The target is a STAS domain-containing protein from an unclassified Streptomyces.

Target sequence: MSAHVLVTYGSRQAVAQVTGELDIATAPRIRQALIGAVHRHGRVIIDLGRLEFCDCAGLSALIAAQNTARVHGTALAIRNIPPPLTRLLRCISHTLPIELPPRDVVPAHGLRVGSR

Starting binder, a nanobody: QVQLVESGGGVVQPGRSLRLSCAASGSTSSITEMGWYRQAPGKQRELVASIRVRDGSTNYADSVKGRFTISRDNSKNTMYLQMNSLKPEDTAVYYCYAISPFRISEEFALFIMYWGQGTQVTVSS

In silico complex, binder last:
């Protein structure tokens, strides 16, 4: 398996943990899984701590899930931004001014580490 | 971009109260939500309470509803969790969080969750 999503439903939020490679081959399936979580809960957290690779198709899947959540009235946020996604976002920032996540944003698992 | 520092944790007897504070600094003007997670030994992290910045609306886990109250002060840089009628099962490390947009382009942003370092709350006789 090159990628999968494990969704854990709690009383106040669903956590969708994405593992592996989120790319053009896996993005449609991952997008549908994330959208399924959006439809089943009013609050979804996408955990990218185990994401090993992400390209523009993968980023588009995340944006699509977030847009669906906005239309549905579901609160959605991303946690544990991993190095592969940080690298992609930095490439994009060469054409637009954006700030990168700070160095110590993350609890024990799935640290989101900036340039430190 | 957003830095969070928790305080107010400690050791208390069952039935007593504690007030946790979370101070936000950095790029705080775009924060859309703040709240608290907790993690007890051997358990997964769980959402305790959240407060939406725009309208102050709140949400609570069933296990704390009626006992805990989340609020923000008028300065909008500090969030509080008032924890009343504490029970041994409330023992955990409490983490403050904030959600803020990370803009990719004029049309798109990712909403990113930022965390504090955690503060220990222990309820025991």
């Amino acid at each position: 398996m090159s990628a999968h999503v494990l969704v854990t439903y709690g009383s106040r939020q669903a956590v969708a943990q994405v593992t592996g490679e989120l790319d053009i081959a896996t993005a449609p399936r991952i997008r549908q899984a994330l959208i399924g979580a959006v439809h089943r809960h009013g609050r979804v957290i996408i955990d990218l701590g185990r994401l090993e690779f992400c390209d523009c198709a993968g980023l588009s899947a995340l944006i699509a899930a977030q847009n669906t959540a906005r239309v549905h009235g579901t609160a959605l946020a991303i946690r544990n931004i991993p190095p592969p996604l940080t690298r992609l976002l930095r490439c994009i920032s060469h054409t637009l001014p954006i700030e990168l996540p700070p160095r110590d944003v993350v609890p024990a698992h799935g640290l989101r580490v900036g340039s430190r | 971009q957003v830095q969070l520092v928790e305080s107010g944790g400690g050791v208390v007897q069952p039935g007593r109260s504690l007030r946790l504070s979370c101070a936000a600094s950095g790029s705080t003007s775009s924060i859309t939500e703040m709240g608290w997670y907790r993690q007890a030994p051997g358990k997964q992290r769980e959402l305790v309470a959240s407060i939406r910045v725009r309208d102050g609306s709140t949400n609570y886990a069933d296990s704390v509803k009626g006992r805990f109250t989340i609020s923000r002060d008028n300065s909008k840089n500090t969030m509080y969790l008032q924890m009343n009628s504490l029970k041994p099962e409330d023992t955990a490390v409490y983490y403050c969080y904030a959600i803020s947009p990370f803009r990719i382009s004029e049309e798109f942003a990712l909403f990113i969750m930022y965390w504090g370092q955690g503060t220990q709350v222990t309820v025991s006789s």

Every structure and every verdict below is a structure prediction model's reading of the interface, not a laboratory measurement.

## Candidate 1: p.Phe102Leu

Residues are numbered sequentially along each chain. Phe102 lies in CDR3, the nanobody's longest binding loop, and its ring rests against target Leu89 and Leu100. The replacement keeps a greasy side chain but removes the aromatic ring.

The candidate comes out behind in the prediction, so the working design remains the starting nanobody. The model gives no trustworthy placement for Leu102, so its contacts cannot be read. A likely reason is that leucine offers less flat surface to these two target leucines.

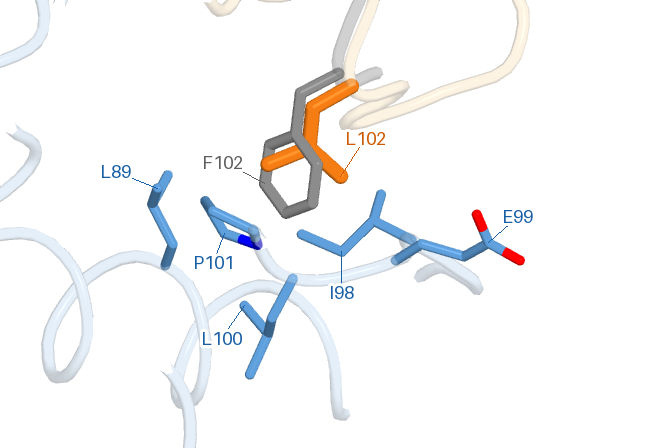
Close-up of p.Phe102Leu laid onto the earlier design's pose, with the old side chain in gray, the new one in orange, and target residues including Leu89 and Leu100 in blue. Each close-up shows one of several predicted models, with close polar atoms joined by dashes; the discussion ignores those that don't recur across predictions.

## Candidate 2: p.Glu33Gln with p.Ile99Tyr

Glu33, in CDR1, forms a salt bridge with target Arg43. Ile99, in CDR3, nestles against target Ala77. The first replacement removes a negative charge while keeping the side chain's length; the second swaps a compact aliphatic group for a large ring with a hydroxyl.

The pair is predicted to bind worse than the working design, which stays unchanged. Neither new side chain has a pose reliable enough to interpret. Losing the charge opposite Arg43 probably hurts, though the pair cannot show how much Tyr99 contributes.

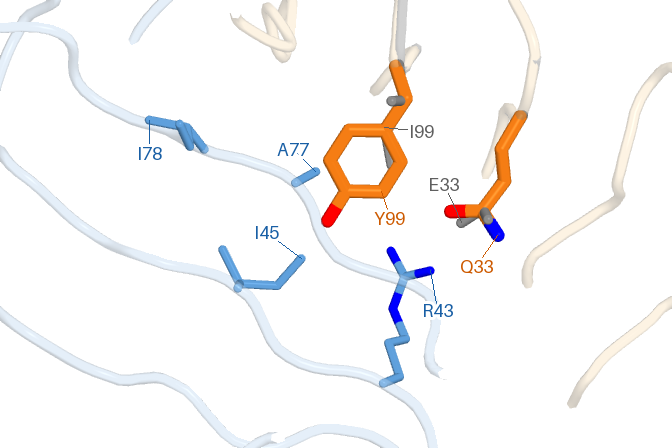
Close-up of p.Glu33Gln and p.Ile99Tyr laid onto the earlier design's pose, with target residues including Arg43 and Ala77.

## Candidate 3: p.Arg103Met with p.Leu110Phe

Both positions are in CDR3. Arg103 has no lasting contact with the target, while Leu110 is buried against target Leu59, Ile78 and Leu89. One replacement trades a charge for a flexible nonpolar chain, and the other puts a bulkier ring into a greasy pocket.

This candidate ranks lower, and the working design is kept. The model is unsure of the new arrangement. Phenylalanine may simply be too large for the space leucine fills, but the two changes were not separated.

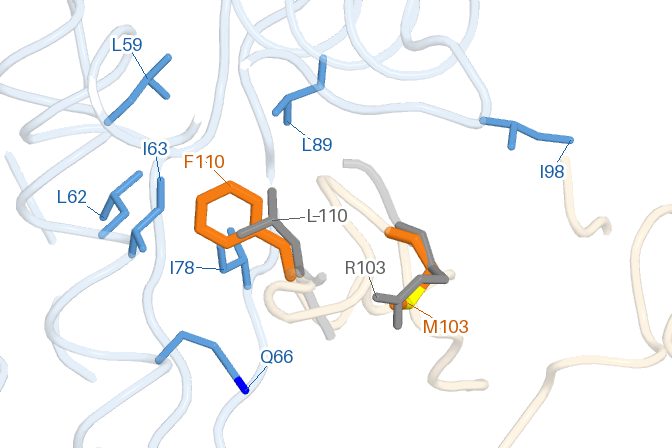
Close-up of p.Arg103Met and p.Leu110Phe, with target residues including Leu59, Ile78 and Leu89.

## Candidate 4: p.Met113Ser

Met113 sits near the end of CDR3. Its side chain covers target Ile45 and Arg79, while its backbone hydrogen-bonds with the backbone of target Ile78. Serine is short and polar.

The replacement is predicted to be deleterious and is not carried forward. No dependable contacts can be assigned to Ser113. The plainest inference is one of size: serine is too short to replace methionine's cover over Ile45 and Arg79.

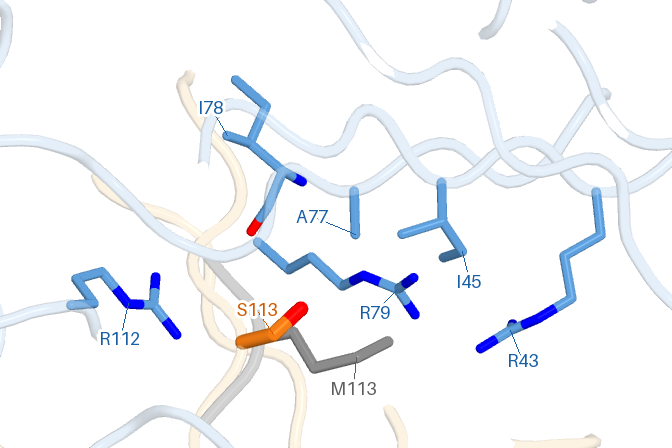
Close-up of p.Met113Ser laid onto the earlier design's pose, with target residues including Ile45, Ile78 and Arg79.

## Candidate 5: p.Ile104Tyr

Ile104, in CDR3, fits among target Leu59, Leu89 and Ile92, all on helices. Tyrosine brings a larger, aromatic side chain with a polar hydroxyl.

Against the working design, this candidate comes out behind in the prediction, and Ile104 stays. The modelled position of Tyr104 is too uncertain to yield contacts. An all-aliphatic setting probably has little use for the added bulk and hydroxyl.

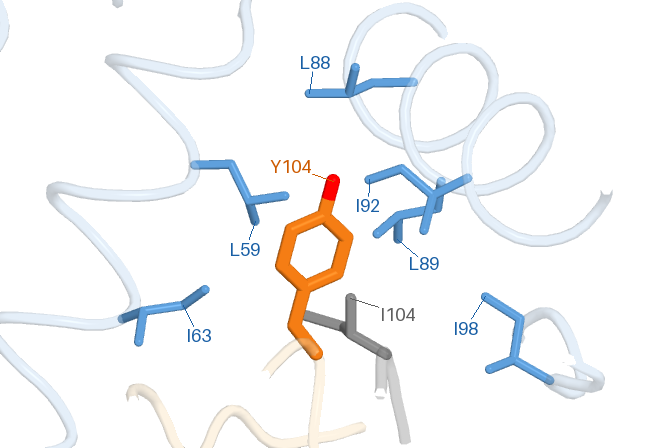
Close-up of p.Ile104Tyr laid onto the earlier design's pose, with target residues including Leu59, Leu89 and Ile92.

## Candidate 6: p.Glu33Gln with p.Tyr114Trp

The Glu33 replacement returns with a different partner. Glu33 still pairs with target Arg43, and Tyr114, at the end of CDR3, leans on target Val105. Tryptophan enlarges that ring system and drops the hydroxyl.

The prediction places this pair lower too, leaving the working design as it was. Again the new contacts are unresolved. Loss of the charge facing Arg43 is a reasonable suspect, but Trp114 could share the blame.

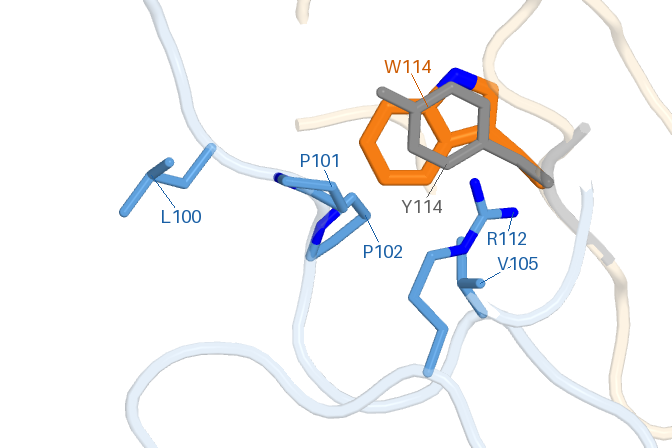
Close-up of p.Tyr114Trp, from the candidate that also carries p.Glu33Gln, laid onto the earlier design's pose, with target residues including Val105.

## Candidate 7: p.Phe102Ala

Phe102 is still the residue resting on target Leu89 and Leu100. Alanine cuts its side chain back to a single methyl group.

The shortened side chain ranks lower than phenylalanine, which is retained. The model offers no firm pose for Ala102. Lost nonpolar surface is the likely cause, in line with the leucine result at the same position.

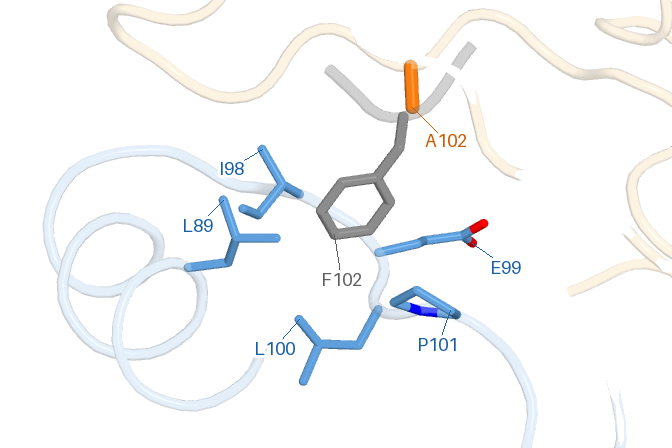
Close-up of p.Phe102Ala laid onto the earlier design's pose, with target residues including Leu89 and Leu100.

## Candidate 8: p.Ile99Leu with p.Phe102Tyr

Ile99 contacts target Ala77, and Phe102 covers target Leu89 and Leu100. Leucine is an isomer of isoleucine with its branch one carbon further out; tyrosine keeps the phenylalanine ring and adds a hydroxyl.

Together they are predicted to be deleterious, and neither is adopted. Without a reliable pose, the contacts cannot explain the drop or say which replacement causes it.

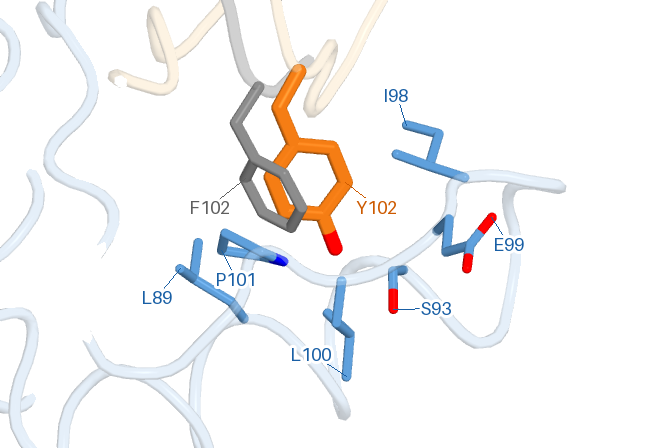
Close-up of p.Phe102Tyr, from the candidate that also carries p.Ile99Leu, with target residues including Leu89 and Leu100.

## Candidate 9: p.Pro101Glu with p.Phe108Asp

Pro101 and Phe108 are both in CDR3. Pro101 makes no lasting target contact, and Phe108 lies against target Ile63. Each replacement introduces a negative charge.

This candidate is predicted to bind far better and becomes the working design. Asp108 keeps its contact with Ile63 and gains a hydrogen bond to target Asn67, whereas Glu101 still touches nothing consistently. The pose shifts: Leu110 moves onto Ile63 and leaves Leu59 and Leu89, and the backbone hydrogen bond from Ala109 to target Gln66 disappears. A polar partner for Asn67 plausibly helps, but the pair is untested as single changes.

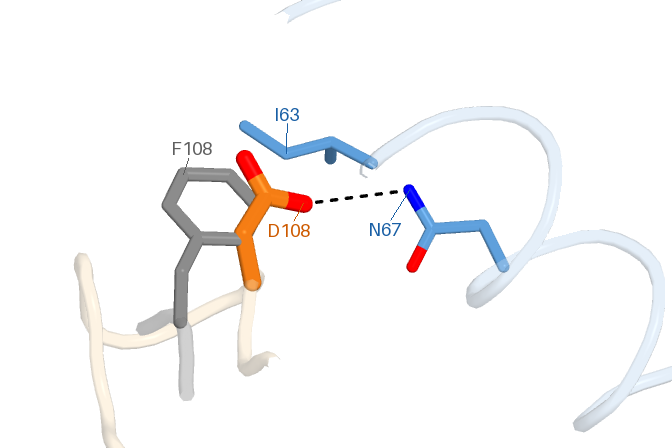
Close-up of p.Phe108Asp, from the candidate that also carries p.Pro101Glu, with target Ile63 and Asn67.

## Candidate 10: p.Tyr97Gln with p.Tyr114Arg

Tyr97, in CDR3, hydrogen-bonds to target Arg43. In the shifted pose, Tyr114 now rests on target Pro101. The replacements exchange one aromatic ring for a polar amide and the other for a positive charge.

The pair comes out far behind in the prediction, and both tyrosines stay. The new interface is not modelled with confidence. Two aromatic rings are lost at once, which may weaken the contact surface, but their shares cannot be told apart.

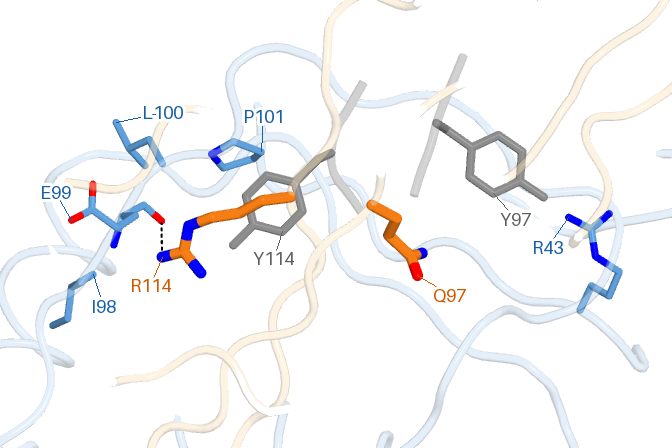
Close-up of p.Tyr97Gln and p.Tyr114Arg, with target residues including Arg43 and Pro101.

## Candidate 11: p.Glu33Asp

Glu33 keeps its salt bridge with target Arg43 in the working design. Aspartate has the same charge on a side chain one carbon shorter.

It is predicted to bind far worse, so Glu33 remains. Asp33 has no clear pose. With the charge preserved, reach is the natural suspect: the shorter acid may not meet Arg43 as well.

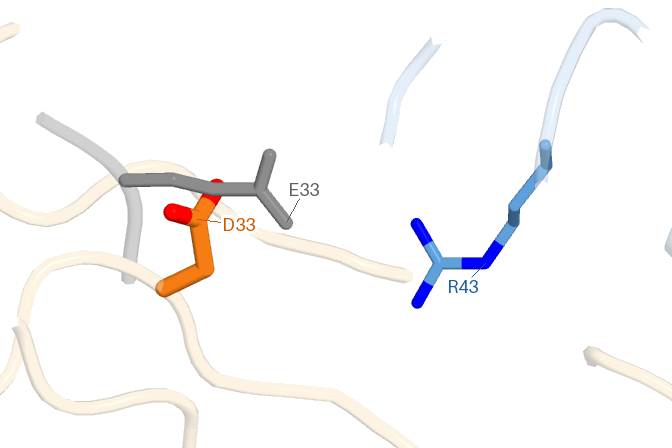
Close-up of p.Glu33Asp, with target Arg43.

## Candidate 12: p.Met113Trp

Met113 now leans on target Arg79 and keeps its backbone pairing with Ile78. Tryptophan is much larger, rigid and aromatic.

This replacement ranks far lower and is dropped. The model cannot place Trp113 convincingly. Its bulk probably fits poorly beside the target strand.

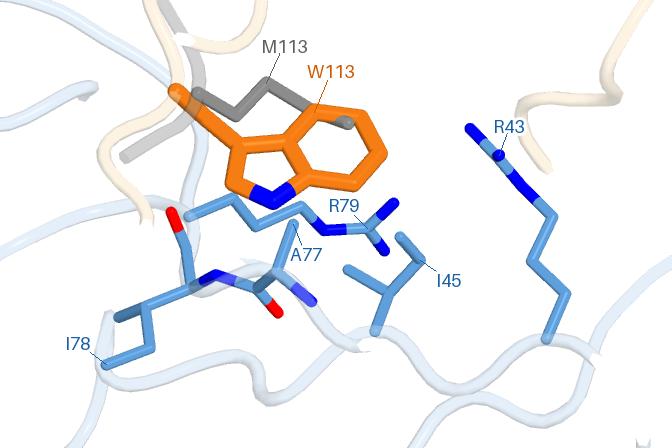
Close-up of p.Met113Trp laid onto the earlier design's pose, with target residues including Ile78 and Arg79.

## Candidate 13: p.Asn59Tyr with p.Phe111Lys

Asn59, in CDR2, only grazes target Arg12. Phe111, in CDR3, covers target Gln66 and Ala77 and pairs through its backbone with Ile78. One replacement adds a ring; the other exchanges a ring for a long, positively charged chain.

Together they are predicted to be strongly deleterious, and the working design stands. No new contacts can be trusted. Lysine's charge finds no acidic partner among the residues Phe111 touched, a possible reason, though Tyr59 may also matter.

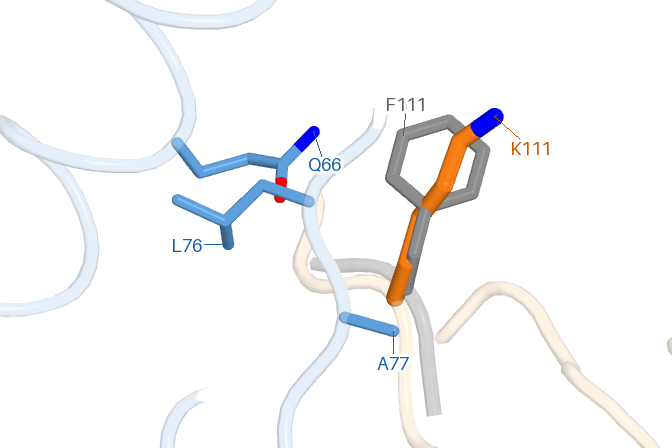
Close-up of p.Phe111Lys, from the candidate that also carries p.Asn59Tyr, with target Gln66, Leu76 and Ala77.

## Candidate 14: p.Ala109Gly

Ala109, in CDR3, has only a fleeting contact with target Gln66. Glycine removes its methyl group and makes the backbone more flexible.

The replacement is predicted to be neutral and is not carried forward. Gly109 touches Gln66 just as lightly. Elsewhere, binder Arg103 moves close to target Arg103, pairing like charges, and Phe102 loses its contact with target Leu100. The small role of the side chain fits the small effect.

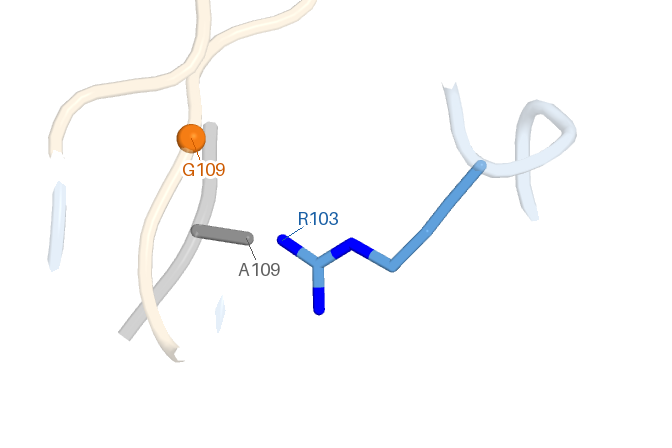
Close-up of p.Ala109Gly, with target Arg103.

## Candidate 15: p.Phe111Asn

Phe111 still covers target Gln66 and Ala77, with its backbone paired to Ile78. Asparagine is smaller, polar and uncharged.

The candidate comes out ahead in the prediction and becomes the working design. Asn111 keeps all those contacts. Its side chain adds a hydrogen bond to the backbone of target Leu76, and its own backbone adds one to Gln66. Phe102 gives up Leu100 as the pose shifts. The extra polar contacts probably outweigh the lost ring.

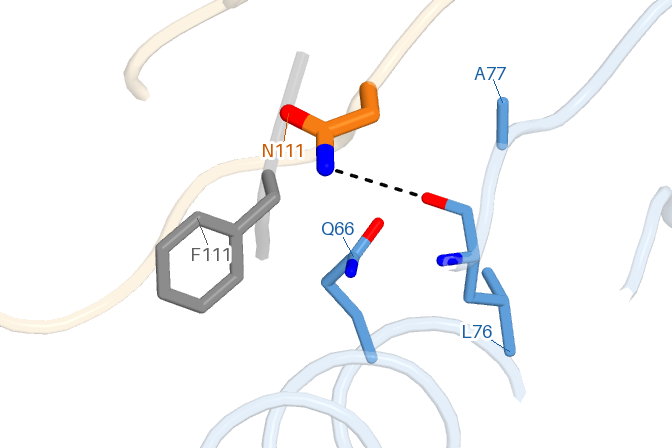
Close-up of p.Phe111Asn, with target Gln66, Leu76 and Ala77.

## Candidate 16: p.Phe102Tyr

Phe102 now rests on target Leu89 alone. The tyrosine replacement appears here without a partner.

It ranks level with the working design, which is kept. Tyr102 hydrogen-bonds to the backbone of Leu89 and also reaches target Glu99, Leu100 and Pro101. In the shifted pose, binder Asp62 forms a salt bridge with target Arg12 and Met113 reaches Ala77, but Leu47 leaves Arg12. The longer contact list does not explain why the prediction stays flat.

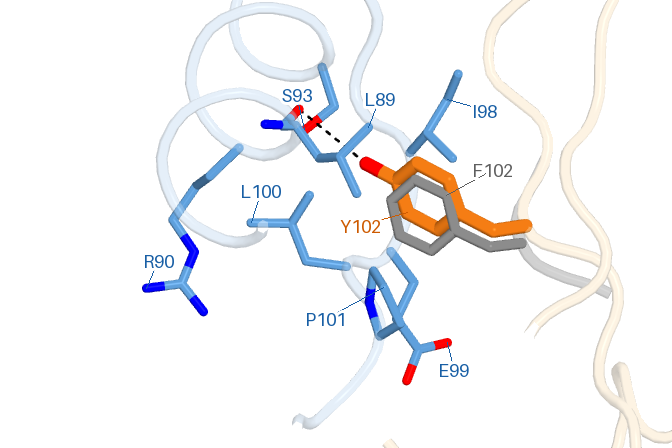
Close-up of p.Phe102Tyr, with target residues including Leu89, Glu99, Leu100 and Pro101.

## Candidate 17: p.Met113Glu

Met113 covers target Ile45 and Arg79, again with its backbone paired to Ile78. Glutamate is of similar length but carries a negative charge.

This replacement is predicted to be highly beneficial and enters the working design. Glu113 keeps the backbone pairing and the contact with Arg79, and adds a salt bridge to that arginine. Tyr37 also gains a hydrogen bond to Arg79, Leu47 reaches Arg43, and Phe102 reaches Arg90. Opposite charges meeting at Arg79 offer the simplest explanation.

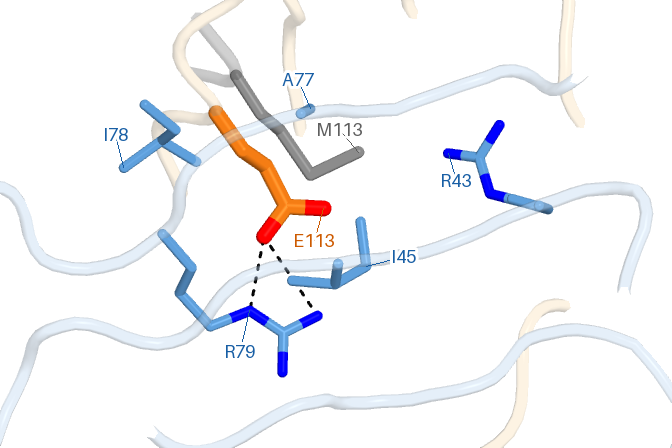
Close-up of p.Met113Glu, with target residues including Ile45, Ile78 and Arg79.

## The final design

The best design overall carries p.Pro101Glu, p.Phe108Asp, p.Phe111Asn and p.Met113Glu, and is predicted to bind far better than the starting nanobody.

Final binder sequence: QVQLVESGGGVVQPGRSLRLSCAASGSTSSITEMGWYRQAPGKQRELVASIRVRDGSTNYADSVKGRFTISRDNSKNTMYLQMNSLKPEDTAVYYCYAISEFRISEEDALNIEYWGQGTQVTVSS

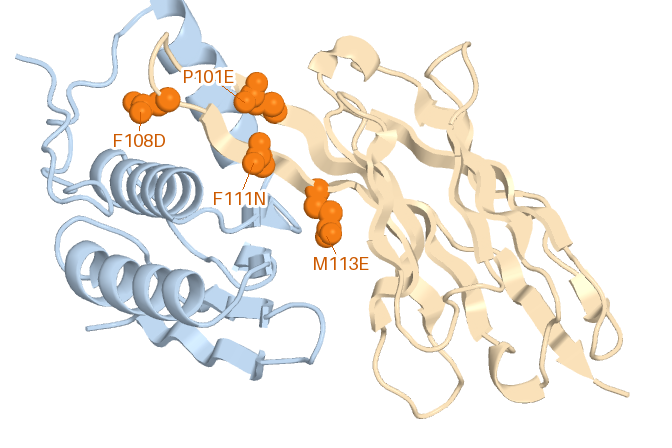
The whole final complex, with the target in pale blue, the binder in pale orange, and the side chains that differ from the start as orange spheres.

## What this target wants from a binder

The predictions favor acids of the right length opposite the target's arginines. Glu33 suits Arg43: shortening it to aspartate is strongly unfavorable, and both pairs containing glutamine also fall behind. At position 113, glutamate suits Arg79, while serine and tryptophan both lose ground to methionine.

The helical patch around Ile63 and Leu89 favors nonpolar side chains that fit. Isoleucine is preferred to tyrosine at 104. Leucine at 110 looks sound, although phenylalanine was tried there only alongside another change. Position 102 favors an aromatic ring: leucine and alanine do worse, while tyrosine alone matches phenylalanine.

Polar groups help where the target can answer them. Asparagine at 111 gains hydrogen bonds beside the strand; lysine there is suspect, but was tested only in a pair. Aspartate at 108 meets Asn67, though its benefit is not separated from that of Glu101. Tyr97, which bonds to Arg43, and Ile99, which sits on Ala77, are best left alone until their replacements are tested singly; the same caution applies to Tyr114.

Finally, the CDR3 backbone at 111 and 113 pairs with Ile78, so replacements there should preserve that strand-like contact. The things to avoid are trimming useful contact surface, forcing bulk into tight places, and removing the charge that faces Arg43.